# An antibody Fv at the surface of GvpO

## The starting complex

The target is the gas vesicle synthesis protein GvpO from Clostridium, possibly a single domain of it, and the binder is an antibody Fv.

Target sequence: MLMVSIINSVNKFFEEVLEEKCRILGVVKDGENWKSICEVQIDPEYTTRKGIGDMVEIYNVYLDDKQEIVGYEVVSTQRRAMENNGFI

Starting design: VH: EVQLVESGGGLVQPGGSLRLSCAASGFSIYLIVIHWVRQAPGKGLEWIGEIDGTTGNTNVHEKFKDRFTISVDKAKNSAYLQMNSLRAEDTAVYYCTRFYFNINTGEYVAVWGQGTLVTVSS VL: DIQLTQSPSSLSASVGDRVTITCRASESLLLGRRNRLQWYQQKPGKAPKLLIYAASKLPSGVPSRFSGSGSGTDFTLTISSLQPEDFATYYCQQYVIGITFGQGTKLEIK

Predicted complex (target, then binder):
């Protein structure tokens, strides 16, 4: 399935290239461009010590028409409980 | 290749309103995060906020939340900065910008527009 | 907000000099394994140009005389042999929580 292929590519990219675990919040397409919206938990020890709750770093991961990763961008840090308007 | 062009700057009276536009080309605004940054004459860079074109989620600095709103229009492939209750200290060059990592080149890329000048003066 | 304080605010130097500019953050910018700090160069009348990302990484097309170092709260931009085209204002920037720029360092070449 196309969605499974995208999820596998994104998980592999985070594990092998960024050395982070991610949670995929959603996948969107516009024309030939794909985007996966991913969150990475910021250091739980740090956020617990600071009392600021669960903080995540949001990534937009871009894929081509063959579901291969072509780039990413880091969105600003957010609380996990913050409203994300992705389609998941 | 992504290009960003700001427009809509000009002279406005204190208390007035102005909407700035950030037109994207080479990429869909729907898929990216656009940031707004300003620079007052002779001063440093000041981040205003950002919008994720897909979700419509914004993150606007507390200093501006009451007066400035960021939005996108997918059909026009543009982002907007709506500025209300303008003051003299809002006089600045306003930039839109986008950041991303290109895995094919191995580089982090920052795309900036040329800026648009807003002057708030009676 | 995370405050970024640059030092010095301005300096003059000669071609060929080694120049260092510091950026101190009010909180650690190292979360996990990456420092969330960037350096920008801005020449008069131009938009900023990305110079260094992730505290120490140099984009293609940026001259190798530029380097970044530091971790956590203390960061340094170094120009190993100053060239005439390096006169500019330099900014550090964080993206841990929101975005903050340092106040800038104006570099004048004599």
């Amino acid at each position: 399935m196309l969605m499974v292929s995208i999820i596998n590519s994104v998980n592999k990219f985070f594990e092998e290239v960024l050395e982070e675990k991610c949670r995929i919040l959603g996948v969107v397409k516009d024309g030939e461009n794909w985007k996966s919206i991913c969150e990475v938990q910021i250091d739980p020890e740090y956020t617990t010590r600071k009392g600021i709750g669960d903080m995540v770093e949001i990534y937009n991961v871009y894929l081509d028409d063959k579901q291969e990763i072509v780039g990413y961008e880091v969105v600003s840090t957010q609380r996990r409980a913050m409203e994300n308007n992705g389609f998941i | 290749e992504v290009q960003l062009v700001e427009s809509g700057g000009g002279l406005v009276q204190p208390g007035g309103s102005l909407r700035l536009s950030c037109a994207a080309s080479g990429f869909s605004i729907y898929l990216i995060v656009i940031h707004w940054v300003r620079q007052a004459p002779g001063k440093g860079l000041e981040w205003i906020g950002e919008i994720d074109g897909t979700t419509g989620n914004t993150n606007v600095h507390e200093k501006f939340k009451d007066r400035f709103t960021i939005s996108v229009d997918k059909a026009k492939n543009s982002a907007y900065l709506q500025m209300n209750s303008l003051r003299a200290e809002d006089t600045a060059v306003y930039y839109c910008t986008r950041f991303y990592f290109n895995i094919n080149t191995g580089e982090y890329v920052a795309v900036w527009g040329q800026g648009t000048l807003v002057t708030v003066s009676s | 907000d995370i405050q970024l304080t640059q030092s010095p605010s301005s300096l003059s130097a000669s071609v060929g000099d080694r120049v260092t500019i510091t950026c101190r953050a009010s909180e650690s910018l190292l979360l996990g394994r990456r420092n969330r700090l960037q350096w920008y160069q801005q020449k008069p009348g131009k938009a900023p140009k990305l110079l260094i990302y992730a505290a120490s990484k140099l984009p293609s097309g940026v001259p190798s005389r530029f380097s970044g170092s530091g971790s956590g709260t203390d960061f340094t931009l170094t120009i190993s042999s100053l060239q005439p085209e390096d006169f500019a204002t330099y900014y550090c920037q964080q993206y841990v929580i929101g975005i903050t720029f340092g106040q800038g360092t104006k570099l004048e070449i004599k």

Residues are numbered sequentially along each chain, not by an antibody scheme. Binder residues carry the prefix VH or VL, and residues without a prefix belong to the target. Every structure here is a prediction, and every statement about binding derives from those predictions rather than from measurement.

The starting design sits across the target's strands. CDR-H1 and CDR-H2 meet D30, K35, Y62 and the stretch from E73 to S76. CDR-H3 runs alongside V70 to Y72, forming backbone hydrogen bonds, and reaches the helix residue F13. On the VL side, the arginines of CDR-L1 face the acidic E19, E20 and E57, while CDR-L3 contacts V74 and T77. Each design is built on the current lead and compared with it, beginning with this starting design.

## The VH loops and the target's strands

The first swap is VH V33T, in CDR-H1. The valine rests against E73 and V75, and its backbone forms a hydrogen bond with E73. Predicted binding is weaker. The model no longer places the Fv reliably, so no new contacts can be assigned. Threonine has nearly the same shape as valine but replaces a methyl with a hydroxyl, which may be poorly accommodated against the nonpolar V75.

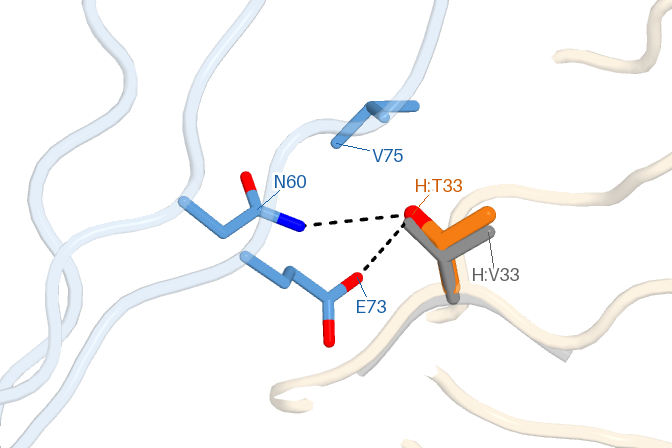
VH V33T beside target N60, E73 and V75, with the old side chain in gray, the new one in orange and the target's residues in blue. Here and below, any dashes link polar atoms that lie close in one sampled model; only those that persist from model to model count as bonds in the text.

VH I103V shortens a CDR-H3 side chain that lies against F13, I69, V70 and G71, at a position whose backbone pairs with that of V70. The swap leaves predicted binding about the same, and the isoleucine stays. Valine reaches the same residues and keeps the backbone bond, suggesting that the extra carbon of isoleucine contributes little to this largely hydrophobic patch.

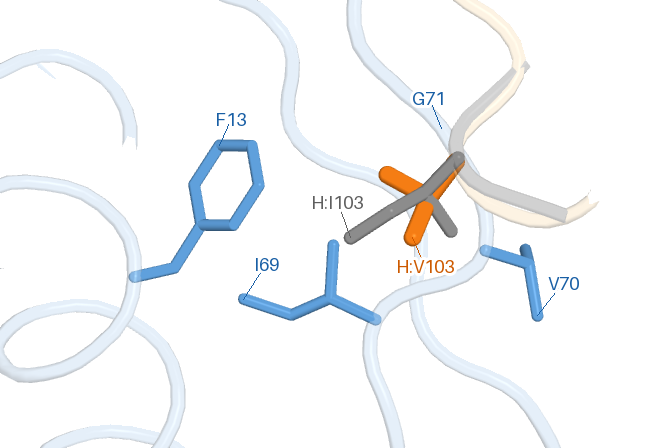
VH I103V with target F13, I69, V70 and G71.

The next design combines VH I32L in CDR-H1 with VH D52Y in CDR-H2. The isoleucine only grazes K35, Y62 and E73, whereas the aspartate forms a salt bridge with K35. Together the swaps weaken predicted binding, and the placement of the Fv becomes uncertain. Replacing the partner of K35 with a bulky, uncharged ring is a plausible cause, but the leucine could also disturb CDR-H1, and the two effects cannot be separated.

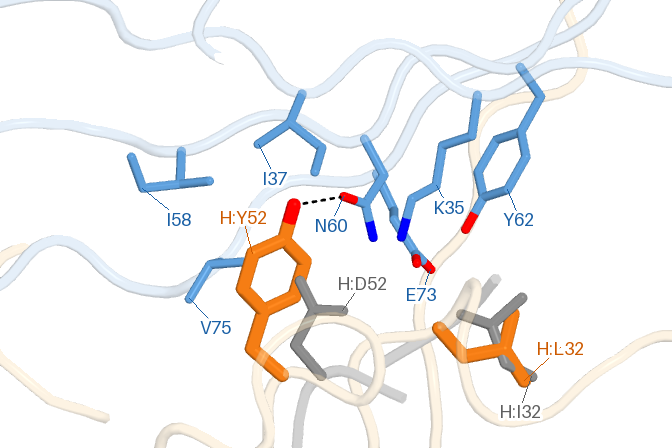
VH D52Y and VH I32L among target residues including K35, N60, Y62, E73 and V75.

VH N102W introduces a large ring in CDR-H3, where the asparagine makes only glancing contact with V70 and G71. The prediction is for weaker binding, with no dependable bound arrangement. This position lies between the residues whose backbones pair with Y72 and V70, so tryptophan may crowd or reshape that part of the loop.

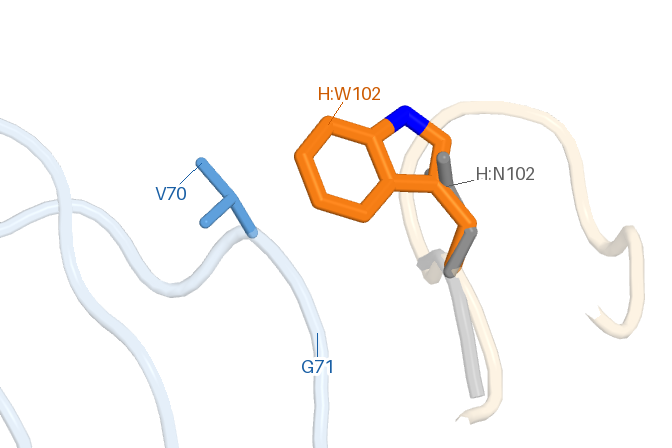
VH N102W next to target V70 and G71.

In CDR-H2, VH T54Y replaces a threonine that touches V28 and hydrogen bonds with K35. This design also has weaker predicted binding, and its docking is unresolved. Tyrosine retains a hydroxyl but holds it much farther from the backbone, probably too far to reproduce the bond to K35.

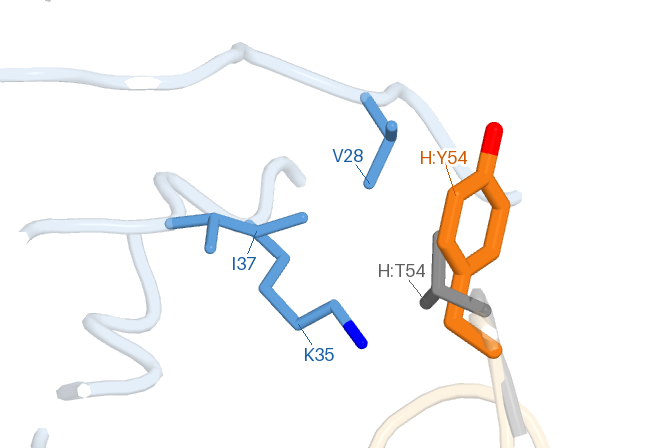
VH T54Y with target V28, K35 and I37.

## CDR-H1, CDR-H3 and the strand edge

VH S28P and VH I103L enter together. The CDR-H1 serine hydrogen bonds with D30, and the CDR-H3 isoleucine occupies the patch formed by F13 and I69 to G71. Predicted binding is stronger, and the design becomes the current lead with both swaps.

Leucine preserves the contacts of isoleucine, including the backbone bond to V70, while proline only brushes D30. VH Y30 trades its packing against D30 for a hydrogen bond to it. The salt bridge from framework residue VH K74 to D30 disappears, as does the contact between VH T54 and V28. These changes do not readily explain the gain. Proline may stiffen CDR-H1, or leucine may fit its patch more comfortably, but neither swap is tested alone.

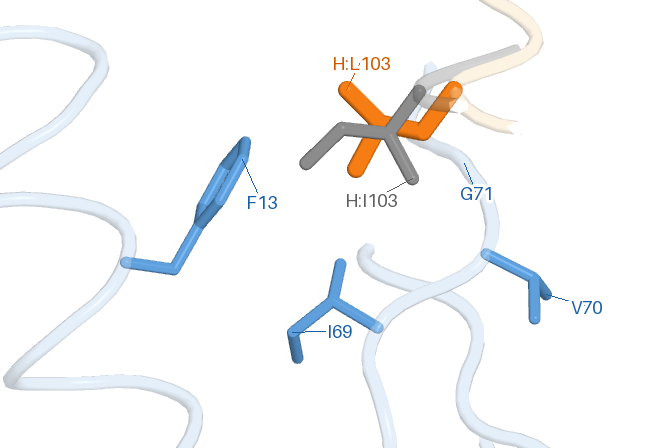
VH I103L against target F13, I69, V70 and G71.

VH L103F then places an aromatic ring where the leucine meets F13 and I69 to G71. Binding is predicted to weaken, and the model cannot settle on a position for the Fv. Since valine, isoleucine and leucine all sit here with the backbone bond intact, the patch appears to accept aliphatic side chains more readily than a larger, rigid ring.

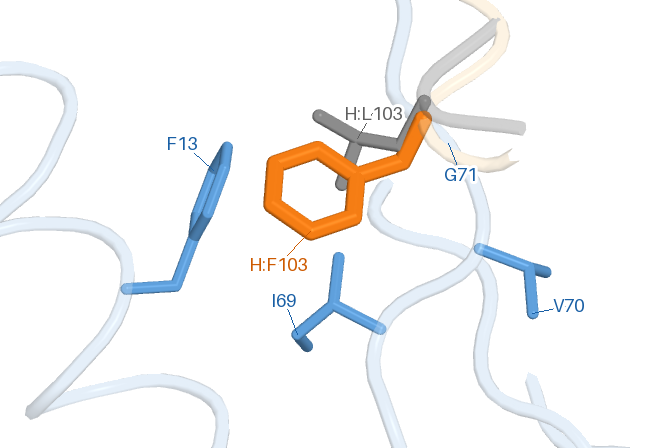
VH L103F with target F13, I69, V70 and G71.

Nearby in CDR-H3, VH F101L changes a residue that leans on Y72 and pairs with its backbone. The result is weaker predicted binding, although leucine keeps both interactions. VH Y100 shifts its contacts from E73 to Y62 and G71 and gains a hydrogen bond to the V70 backbone, while VH Y30 loses its bond to D30. The cost may lie in this wider rearrangement, as the contacts at the swapped position do not account for it.

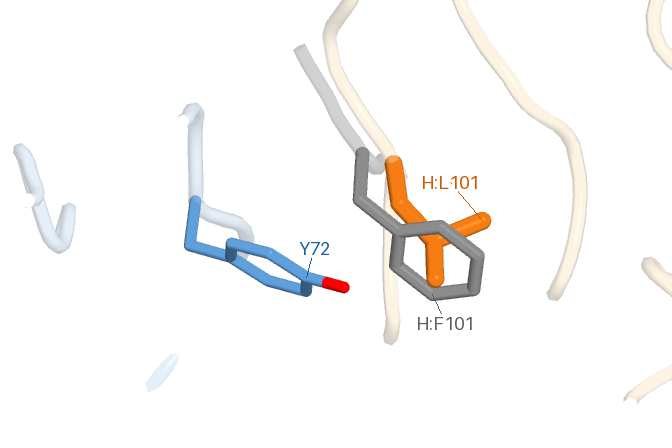
VH F101L beside target Y72.

VH F99Y adds a hydroxyl to a CDR-H3 phenylalanine that has only marginal contact with E73. Predicted binding is weaker than for the current lead, and no trustworthy complex emerges. Target contacts offer little explanation. The ring may support the loop from within the Fv, where an added polar group could be unwelcome.

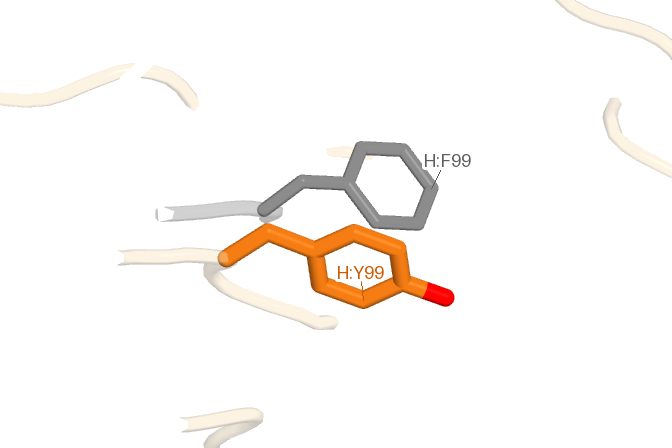
VH F99Y, with no target residue close enough to be drawn.

## CDR-L1 and the surface around I42

VL L31G and VL R36F alter two CDR-L1 residues at once. In the current lead, the leucine contacts I42 and the arginine forms a salt bridge with E57. Predicted binding is much weaker, and the orientation of the Fv is left in doubt. Glycine removes a hydrophobic side chain and adds flexibility, while phenylalanine cannot balance the charge of E57. Either could contribute, and their shares are unknown.

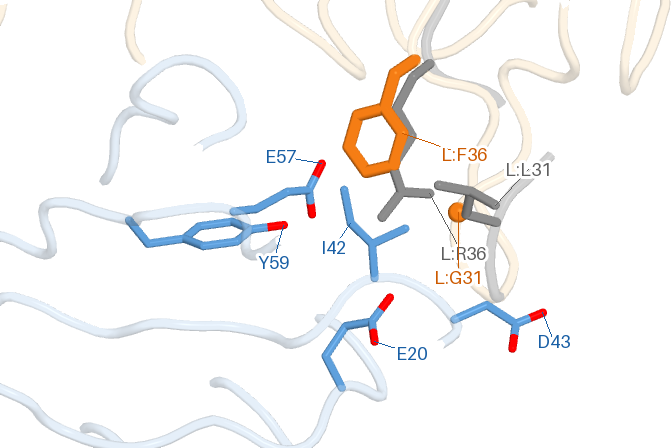
VL R36F and VL L31G with target E20, I42, D43, E57 and Y59.

VL G32L adds a side chain to the same loop, at a glycine with no consistent target contact. This strengthens predicted binding, and the swap is carried forward in the current lead. The leucine settles against E20, V40 and I42, while VL R34 gives up its hydrogen bond to Y59. Covering the nonpolar surface of V40 and I42 probably outweighs that loss.

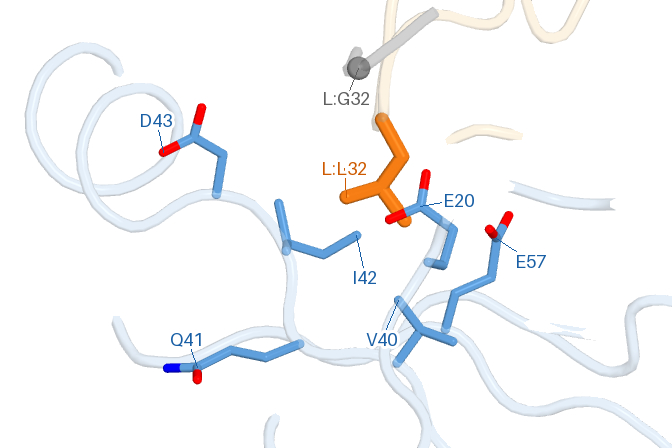
VL G32L among target residues including E20, V40 and I42.

At the neighboring position, VL L31K replaces the leucine that now lies against both I42 and the helix residue Y46. Weaker binding is predicted. Lysine still touches I42 and forms a salt bridge with D43, and VH E50 and VH N59 gain hydrogen bonds to S76. However, the contact with Y46 is lost, along with the VL E27 salt bridge to K50 and the VL L32 contact with V40. The new polar interactions apparently fail to compensate. A preference for a hydrophobic side chain here would also fit the earlier design containing glycine.

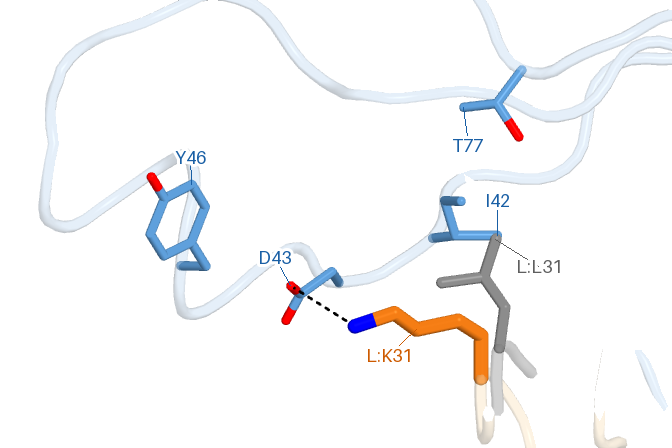
VL L31K with target I42, D43, Y46 and T77.

## The K35 region and the surrounding loops

VH D52E lengthens by one methylene the CDR-H2 side chain that forms a salt bridge with K35. Predicted binding becomes much stronger, and this design takes over as the current lead. Glutamate keeps the salt bridge, adds a hydrogen bond to N60 and rests against V75. Elsewhere, VH R98 loses its hydrogen bond to Y62 and VH Y100 its contact with E73. The extra reach seems to let the same charge engage neighboring strands without giving up K35.

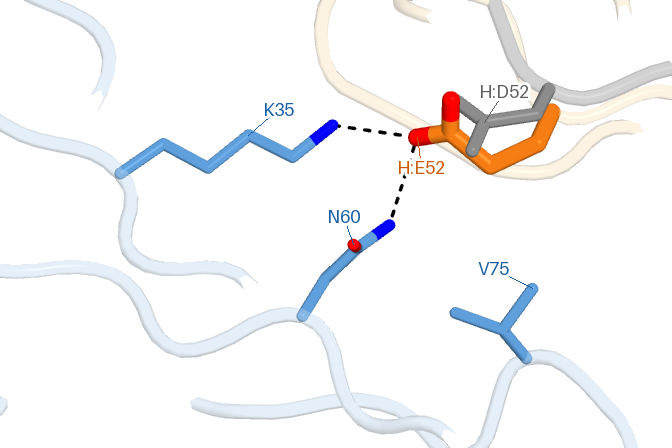
VH D52E with target K35, N60 and V75.

The following design pairs VH L31K with VH R98S. The CDR-H1 leucine lies against D30 and K35, with its backbone hydrogen bonded to K35 and Y62, and the CDR-H3 arginine forms a salt bridge with E73. Predicted binding is far weaker, and the complex is no longer well defined. Serine cannot replace the charge pair with E73, and lysine, though close to D30, may be repelled by K35. The loss cannot be assigned to either swap individually.

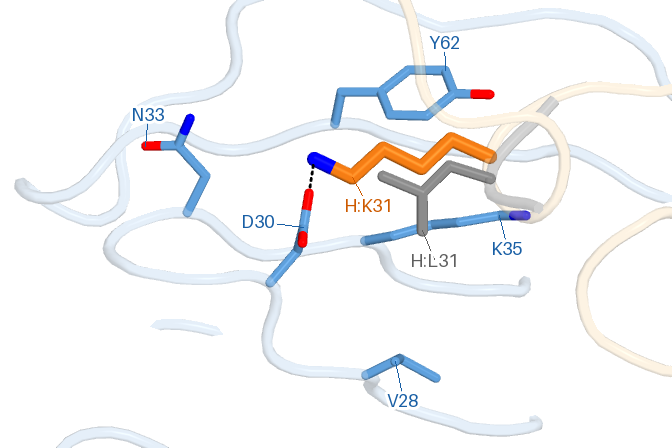
VH L31K near target V28, D30, N33, K35 and Y62.

VH E52T puts a short, neutral side chain in place of the glutamate that engages K35, N60 and V75. The swap greatly weakens predicted binding and leaves the Fv without a reliable placement. Threonine has neither the charge nor the reach of glutamate. Taken with the aspartate and tyrosine designs, this suggests that the site prefers an acid, particularly one long enough to reach N60.

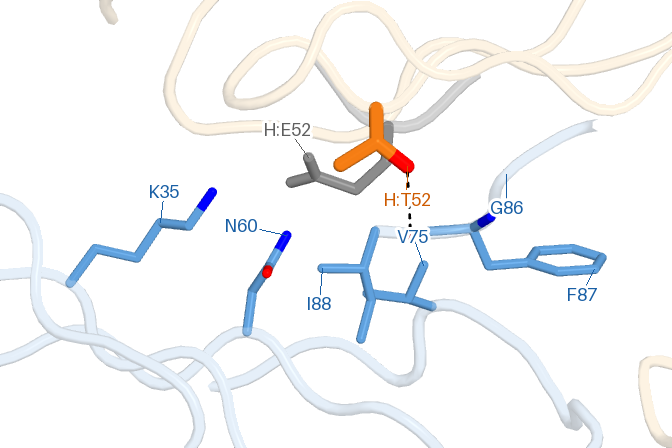
VH E52T with target residues including K35, N60 and V75.

Farther along CDR-H2, VH N57M replaces an asparagine that has no persistent target contact in the current lead. Predicted binding is essentially unchanged, and the swap is not kept. Methionine merely skims Q78, and VL R33 gains a contact with E19 elsewhere. The position is probably too peripheral for this added hydrophobic surface to matter.

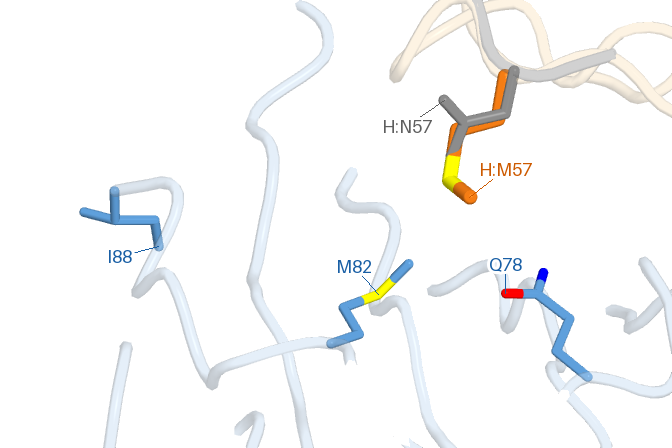
VH N57M near target Q78, M82 and I88.

VH F101T is combined with VL R33K. The CDR-H3 phenylalanine contacts Y72 through both side chain and backbone, while the CDR-L1 arginine hydrogen bonds with the E19 backbone and forms a salt bridge with E20. Predicted binding is similar to that of the current lead, which remains in place. Threonine keeps both interactions with Y72, and lysine retains the bond to E19 but not the salt bridge.

An aromatic ring therefore appears dispensable at VH 101, although the two swaps could offset each other. The contacts do not explain why threonine is tolerated here when leucine, in an earlier background, is not. As a β-branched residue, threonine may better suit the extended backbone.

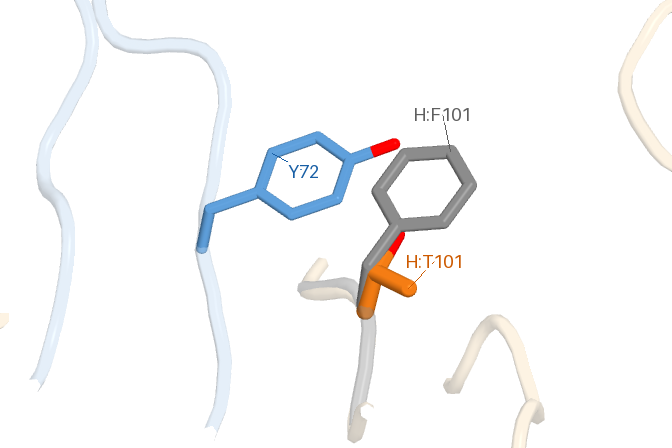
VH F101T beside target Y72.

## The resulting interface

The best design overall carries VH S28P, VH D52E, VH I103L and VL G32L. Its predicted binding is much stronger than that of the starting design, and its interface is modelled with confidence.

Final design: VH: EVQLVESGGGLVQPGGSLRLSCAASGFPIYLIVIHWVRQAPGKGLEWIGEIEGTTGNTNVHEKFKDRFTISVDKAKNSAYLQMNSLRAEDTAVYYCTRFYFNLNTGEYVAVWGQGTLVTVSS VL: DIQLTQSPSSLSASVGDRVTITCRASESLLLLRRNRLQWYQQKPGKAPKLLIYAASKLPSGVPSRFSGSGSGTDFTLTISSLQPEDFATYYCQQYVIGITFGQGTKLEIK

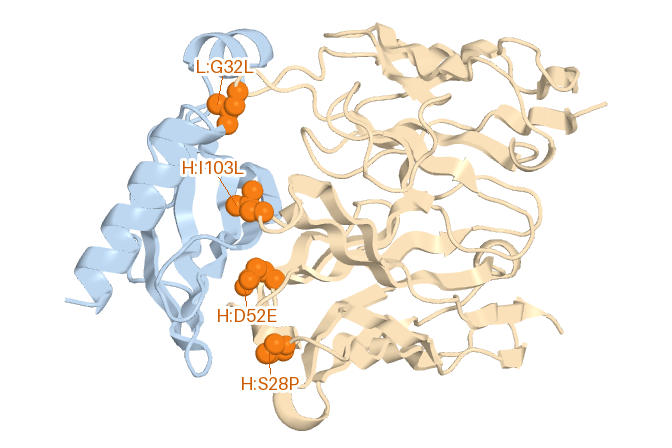
The whole final complex, with the target in pale blue, the binder in pale orange and the side chains that differ from the start as orange spheres.

## What the predictions favor against GvpO

On the VH side, the predictions most clearly favor glutamate at VH 52, where it spans K35, N60 and V75. Around it, they favor the small threonine at VH 54 for bonding to K35 and the nonpolar valine at VH 33 against V75. VH L31 and the VH R98 salt bridge to E73 also appear worth keeping, though they are only tested together. CDR-H3 holds the strand edge through backbone bonds from VH 101 to Y72 and from VH 103 to V70. An aliphatic side chain suits VH 103, and the best design uses leucine there, together with proline at VH 28.

On the VL side, the predictions favor leucines at VL 31 and VL 32, covering V40, I42 and Y46. Basic residues flank them, with VL R33 facing E19 and E20 and VL R36 paired with E57, although their separate contributions are not established.

The predictions disfavor larger aromatic rings at VH 54, VH 102 and VH 103, added hydroxyls at VH 33 and VH 99, leucine at VH 101, lysine at VL 31, and loss of the acid at VH 52. Overall, they favor a binder that keeps its backbone paired with the target's strand edge, covers the nonpolar patches with aliphatic side chains, and meets K35 with an acid of sufficient reach.